Scientist: The target is a HicB-like antitoxin domain-containing protein from Fastidiosibacteraceae: MRGDLMKYNINIQEDSNGEYLVTFPDVPEAVTTVEKLTELHTQAADALVSAFDFYIEDKKPIPIPQNIGVDYITLPVGLAAKVYLYNEWLASNLKKTDIASKIGIAPSNLDRLFNLRYRSKIEAIEQALGAFDKHLDIRVI

The starting nanobody, numbered sequentially along its chain, is: DVQLQESGGGLVQAGGSLRLSCAASGSISDFKLMGWWRQAPGKEREFVARINRKGSTELADSVKGRFTISIDSAENTLALQMNRLKPEDTAVYYCFADLRRPYWGQGTQVTVSS

A model of the two together, with the target as the first chain:
Amino acid sequence: MRGDLMKYNINIQEDSNGEYLVTFPDVPEAVTTVEKLTELHTQAADALVSAFDFYIEDKKPIPIPQNIGVDYITLPVGLAAKVYLYNEWLASNLKKTDIASKIGIAPSNLDRLFNLRYRSKIEAIEQALGAFDKHLDIRVI
Amino acid sequence: DVQLQESGGGLVQAGGSLRLSCAASGSISDFKLMGWWRQAPGKEREFVARINRKGSTELADSVKGRFTISIDSAENTLALQMNRLKPEDTAVYYCFADLRRPYWGQGTQVTVSS
Repeated sequence: MRGDLMKYNINIQEDSNGEYLVTFPDVPEAVTTVEKLTELHTQAADALVSAFDFYIEDKKPIPIPQNIGVDYITLPVGLAAKVYLYNEWLASNLKKTDIASKIGIAPSNLDRLFNLRYRSKIEAIEQALGAFDKHLDIRVI
Repeated sequence: DVQLQESGGGLVQAGGSLRLSCAASGSISDFKLMGWWRQAPGKEREFVARINRKGSTELADSVKGRFTISIDSAENTLALQMNRLKPEDTAVYYCFADLRRPYWGQGTQVTVSS
């Protein structure tokens, strides 16, 4: 089922403070706490972004889990698109300057696409994926 | 933005002790969680110790009885006292703080020789 949203397994453990410790089996670098489970999605996404920065700094592929258990969060779609873009760029072995030139954008605009905390337009992400002959497929489920 | 800076790592013989410190560039008085993780070469980053805002601590089973975590809010520092060190404790140790969002330090190397 290739149409599934990008999901990450979580473990939730209540601590002595009455808060919830959230860890991610597939991304050991990701950890956060939440006071209310209604905050879970936002805090989990922040933790994953912080952990993904280590992968980007180390030029390693960001993990995309294949086996999703009972407890998971779904990555926001904009962030997921940027994770895919980074992994495609890494796999290509192309320099960022070559990609920026190939698709006709300023290098600084390309750098922002690789900044997971910068909110990029979906069109810009798709344009960059075009450098790798890839496209976004949008589904409502 | 808060920056975390670890210090106190180094080379020590098995059975020895080290004390790691983590200095924060901003106030940590409202932290939700602070702690230490470590990563040995070729392995995933693993939990070592954490402390919550009430001062309750949790330690990984592999370090219980040997490591102690503490926090000094006045000095904006988190510490890890490591006693009876083993070669298996060799790793880069990372400071972590959850202050409205998670922050990680750059890590300090601890090497335990036999």

Where does it sit?

Colleague: Across target strands bearing Asp15, Glu19, Leu21, Thr32 and Thr33, neighbouring loops with Ser16, Asn17, Glu29, Val31 and Arg117, and the helical residues Gln43, Ser50 and Phe54. All structures and binding effects here are computed, and would need confirming by experiment.

Scientist: What does R50K in CDR2 do?

Colleague: It is predicted to impair binding. Arg50 rests against the target's Leu21, whereas the lysine variant has no reliable placement, so its contacts offer no explanation.

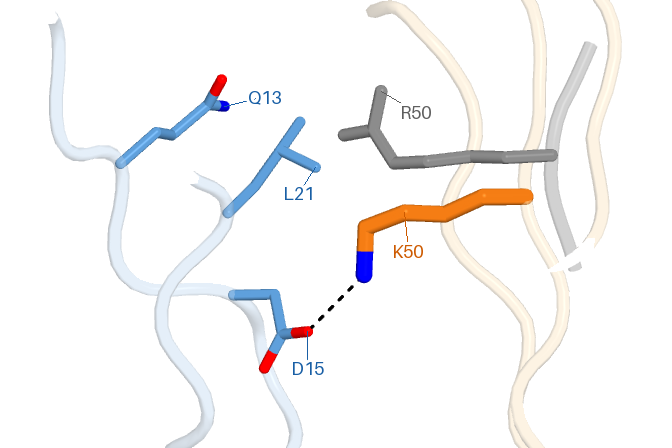
R50K near target Gln13, Asp15 and Leu21, with the old side chain gray, the new orange and target residues blue. Dashes in these pictures mark polar contacts in a single prediction; only those that persist from model to model count as bonds in the text.

Scientist: What about K54R in CDR2, with D98L and P102N in CDR3?

Colleague: Together they are predicted to improve binding, giving the best design so far. Leu98 trades aspartate's hydrogen bonds to target Thr32 and Thr33 for packing against them. Where proline lay against the target helix, Asn102 hydrogen-bonds to the Glu29 and Val31 backbone and, through its own backbone, to Ser50. Arg54 only grazes target Asn17, which lysine leaned on, and Glu35. The new hydrogen bonds may help, but no substitution is isolated.

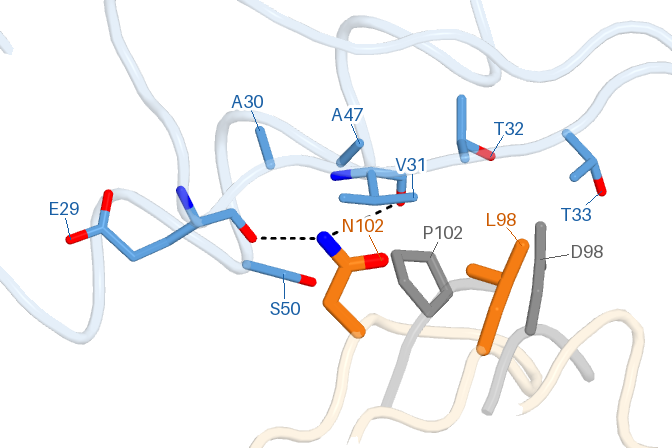
P102N and D98L with target Glu29, Val31, Thr32, Thr33 and Ser50.

Scientist: And adding R101M in CDR3?

Colleague: The prediction is impaired binding. Methionine removes a positive charge near the target's Arg117, which sounds helpful, but it hardly reaches that residue or Ser50. Repulsion alone doesn't explain this position.

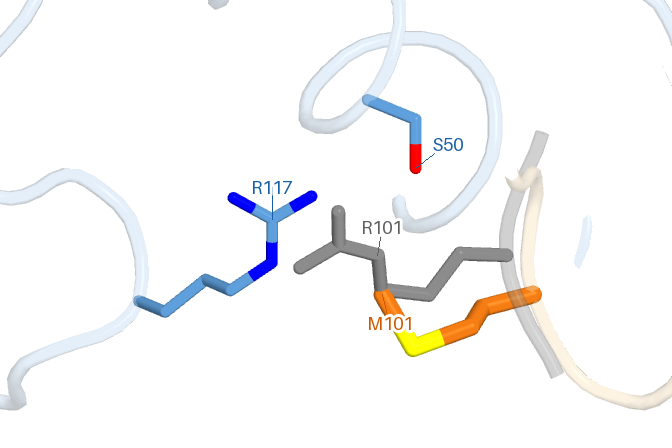
R101M beside target Ser50 and Arg117.

Scientist: How do L33I in CDR1, R54N and the CDR3 substitution F96Y fare?

Colleague: They are predicted to impair binding. Beforehand, Leu33 meets target Thr33, Phe96 covers Val31, and Arg54 brushes Asn17 and Glu35. The variant's position is uncertain, leaving the cause unresolved.

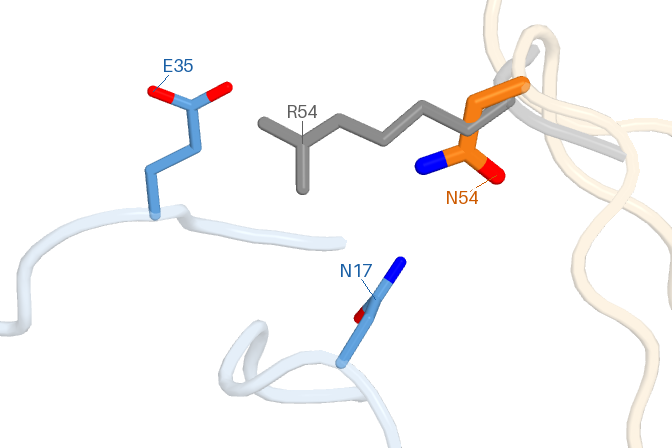
R54N, overlaid on the earlier pose, with target Asn17 and Glu35.

Scientist: Suppose CDR3 takes L98G and R101G?

Colleague: Predicted binding is severely impaired, with no dependable arrangement of the complex. Glycine removes the leucine lying against target Thr32 and Thr33 and the arginine near Arg117. Lost packing and a floppier loop could both contribute.

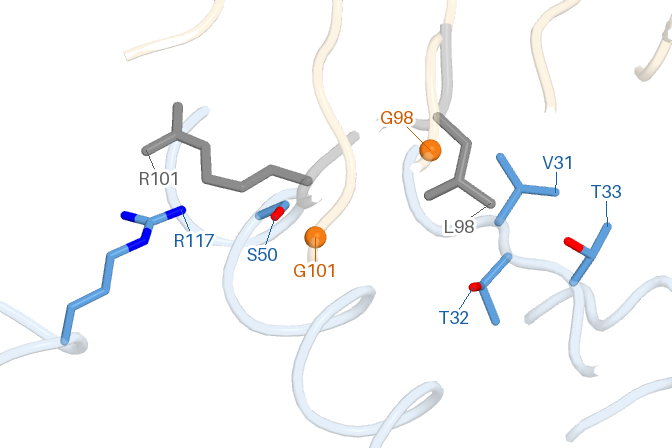
L98G and R101G with target Thr32, Thr33 and Arg117.

Scientist: What does R50K do on the design carrying Arg54, Leu98 and Asn102?

Colleague: Here it is predicted to improve binding, and it is kept. Lys50 retains the contact with target Leu21 and adds a salt bridge to Asp15. The same substitution loses in the starting design, so its value apparently depends on the surrounding residues.

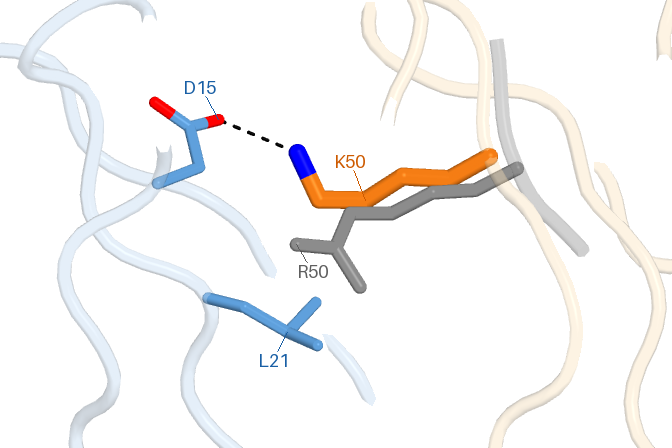
R50K with target Asp15 and Leu21.

Scientist: And S56D in CDR2, paired with F96L?

Colleague: Predicted binding is essentially unchanged, so neither is adopted. Asp56 touches target Asn17 as serine does, and Leu96 takes over phenylalanine's contact with Val31. That suggests the valine can accept a nonaromatic hydrophobic partner.

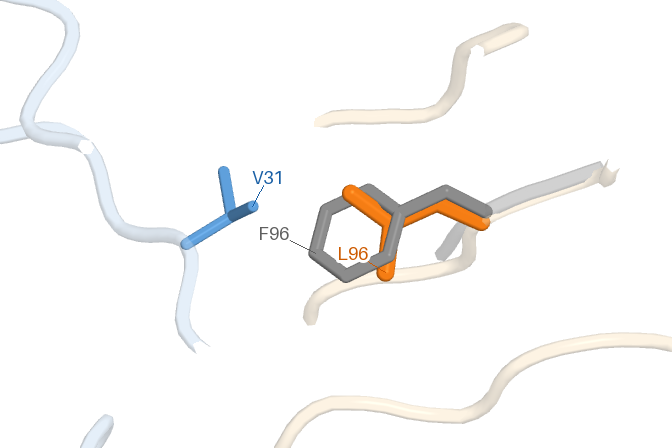
F96L beside target Val31.

Scientist: What happens with L98F alone?

Colleague: It is predicted to impair binding sharply. Leu98 sits against target Thr32, while the phenylalanine variant finds no convincing fit. The rigid ring is probably too bulky for that space.

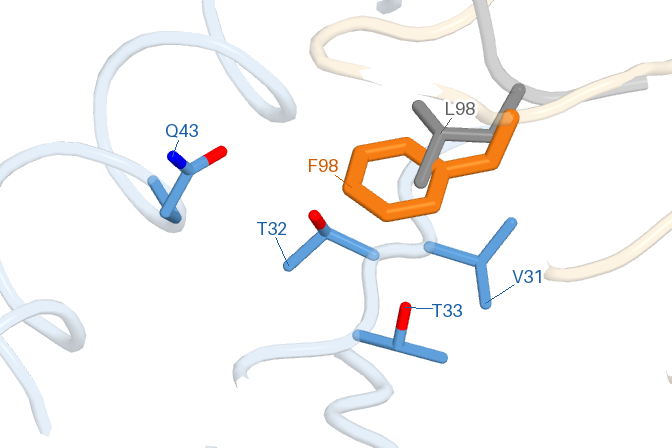
L98F among target Val31, Thr32, Thr33 and Gln43.

Scientist: How about E58T in CDR2, with F96V?

Colleague: The pair is predicted to impair binding greatly. Glu58 lies against target Asp15 and hydrogen-bonds to the side chain and backbone of Ser16, while Phe96 covers Val31. Both shorter replacements might fall short of their partners, but the variant cannot be placed reliably.

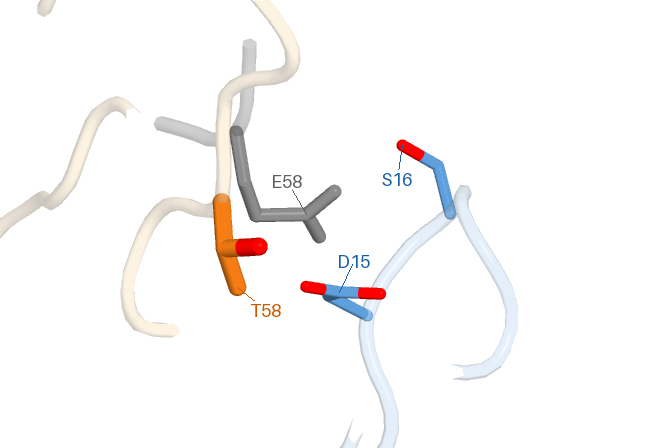
E58T with target Asp15 and Ser16.

Scientist: And E58I combined with L98F?

Colleague: Again, predicted binding is heavily impaired, and the geometry is uncertain. Isoleucine's side chain cannot make Glu58's hydrogen bonds to target Ser16. However, L98F is damaging by itself, so this says little about position 58.

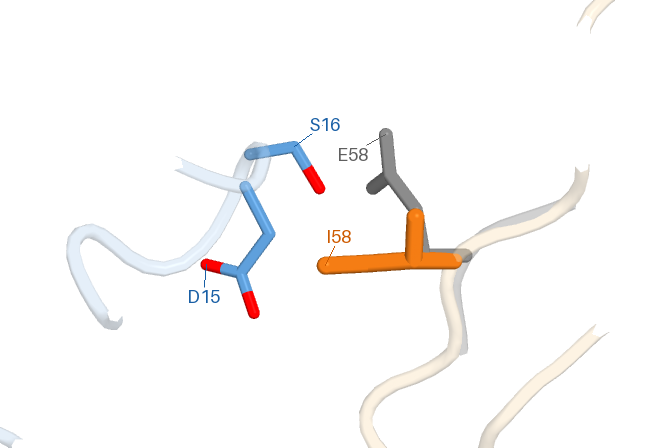
E58I, overlaid on the earlier pose, with target Asp15 and Ser16.

Scientist: What comes of L33M with R101K?

Colleague: They are predicted to improve binding, and this becomes the best design so far. Met33 settles against target Thr33, which leucine only skims in the preceding design. Lys101 gives up arginine's salt bridge to target Asp53 and only lightly touches Ser50 and Arg117. Better packing or less repulsion could be responsible, but the two cannot be separated.

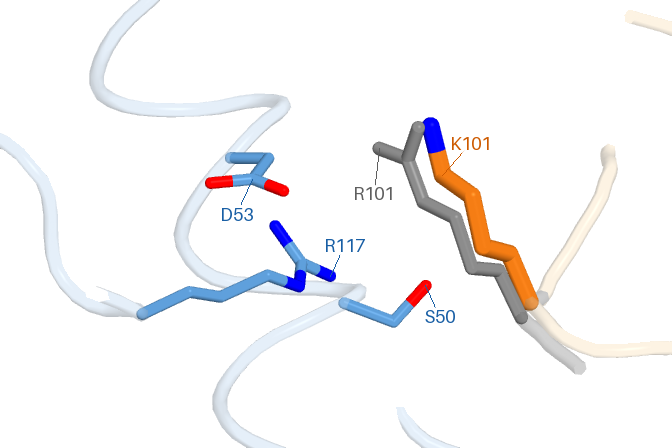
R101K with target Ser50, Asp53 and Arg117.

Scientist: What if CDR2 takes K50E and N52L?

Colleague: That is predicted to impair binding badly. Lys50 pairs with target Asp15, and Asn52 just reaches Glu19. No trustworthy placement emerges, but swapping a positive charge for a negative one beside these acids would plausibly cause repulsion. Leucine's share is unknown.

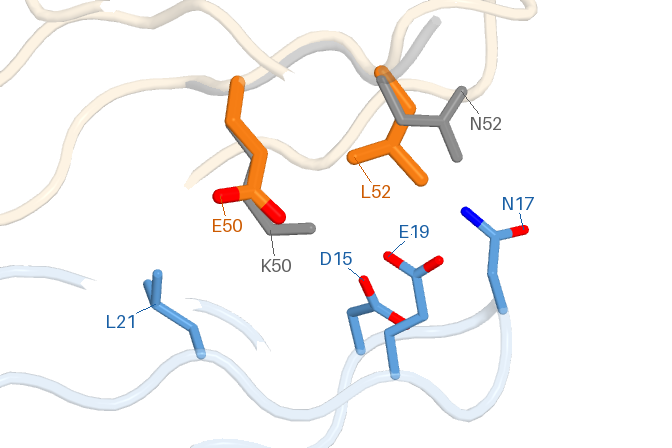
K50E and N52L, overlaid on the earlier pose, with target Asp15, Asn17, Glu19 and Leu21.

Scientist: And I28V in CDR1, with K50R and E58Q?

Colleague: Binding is predicted to be strongly impaired. Neither residue at binder position 28 makes lasting target contact. Arg50 keeps the links to target Asp15 and Leu21 and adds a salt bridge to Glu19. Gln58 still touches Asp15 but loses the hydrogen bonds to Ser16. That loss may matter, and an extra salt bridge evidently guarantees nothing.

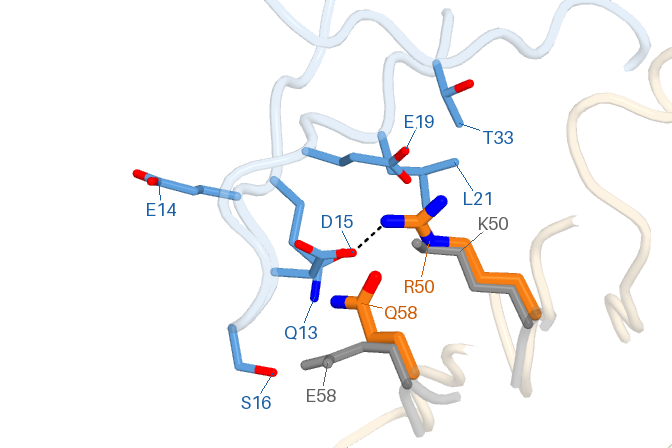
K50R and E58Q with target Asp15, Ser16, Glu19 and Leu21.

Scientist: What about K32R in CDR1, together with S56H?

Colleague: This variant is predicted to improve binding and is carried forward. Lys32 scarcely reaches target Gln43, whereas Arg32 hydrogen-bonds to it and to the Thr33 backbone. His56 exchanges serine's hydrogen bond to target Asn17 for one to Ser16, and nestles against both. Either larger side chain could help by reaching more of this polar surface.

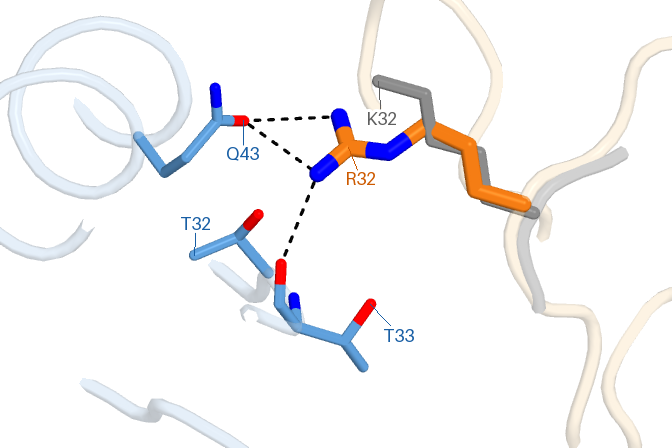
K32R with target Thr32, Thr33 and Gln43.

Scientist: How do H56R and E58S compare with that?

Colleague: They are predicted to impair binding. Arg56 still touches target Asn17 and Ser58 touches Asp15, but both lose their hydrogen bonds to Ser16. The binder's Arg54 also loses a salt bridge it has by now formed with Glu19. These losses seem to outweigh removing a negative charge near Asp15.

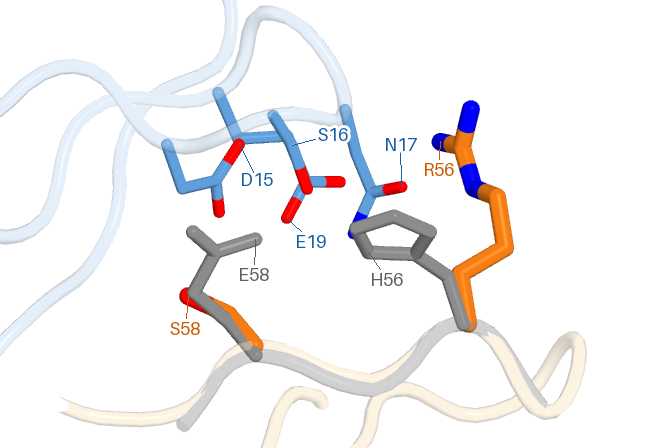
H56R and E58S with target Asp15, Ser16, Asn17 and Glu19.

Scientist: And E58W with F96K?

Colleague: They are predicted to impair binding drastically, leaving no credible docking geometry. Tryptophan replaces the glutamate holding target Ser16 with a bulky ring, and lysine brings charge where phenylalanine covers hydrophobic Val31. Either could be costly.

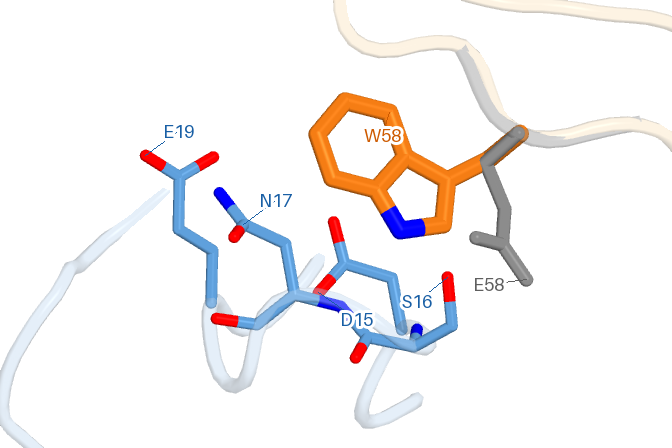
E58W, overlaid on the earlier pose, with target Asp15, Ser16, Asn17 and Glu19.

Scientist: Which design comes out best overall?

Colleague: The one carrying K32R, L33M, R50K, K54R, S56H, D98L, R101K and P102N. Its modelled interface is confident, and it is predicted to bind far better than the start: DVQLQESGGGLVQAGGSLRLSCAASGSISDFRMMGWWRQAPGKEREFVAKINRRGHTELADSVKGRFTISIDSAENTLALQMNRLKPEDTAVYYCFALLRKNYWGQGTQVTVSS

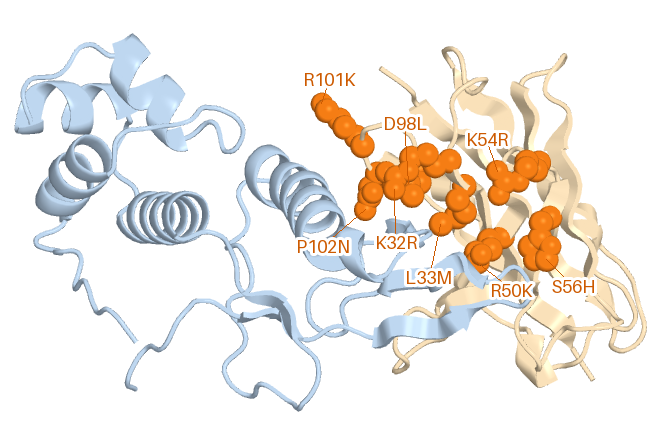
The final complex, with the target pale blue, the binder pale orange and the changed side chains as orange spheres.

Scientist: So what does this target want from a binder?

Colleague: The predictions favor positive charges facing its acidic strand residues, with binder Lys50 at Asp15 and Arg54 at Glu19. They also favor hydrogen-bonding side chains: His56 and Glu58 at target Ser16, Arg32 at Gln43 and Thr33, and Asn102 at the Glu29 and Val31 backbone.

Packing comes from binder Trp37, Phe47, Phe96 and Trp104 over target Leu21, Val31 and Phe54, and from Met33 and Leu98 against the threonines. Leucine also appears tolerable at binder position 96. At 101 the favored design keeps a positive charge, lysine, despite the target's nearby Arg117.

The predictions argue against phenylalanine at binder position 98 and methionine at 101. More tentatively, because these changes come in combinations, they discourage an acid at 50, a charge at 96, paired glycines in CDR3 and replacing Glu58. Every variant lacking that glutamate fares worse, even though it sits close to the target's Asp15.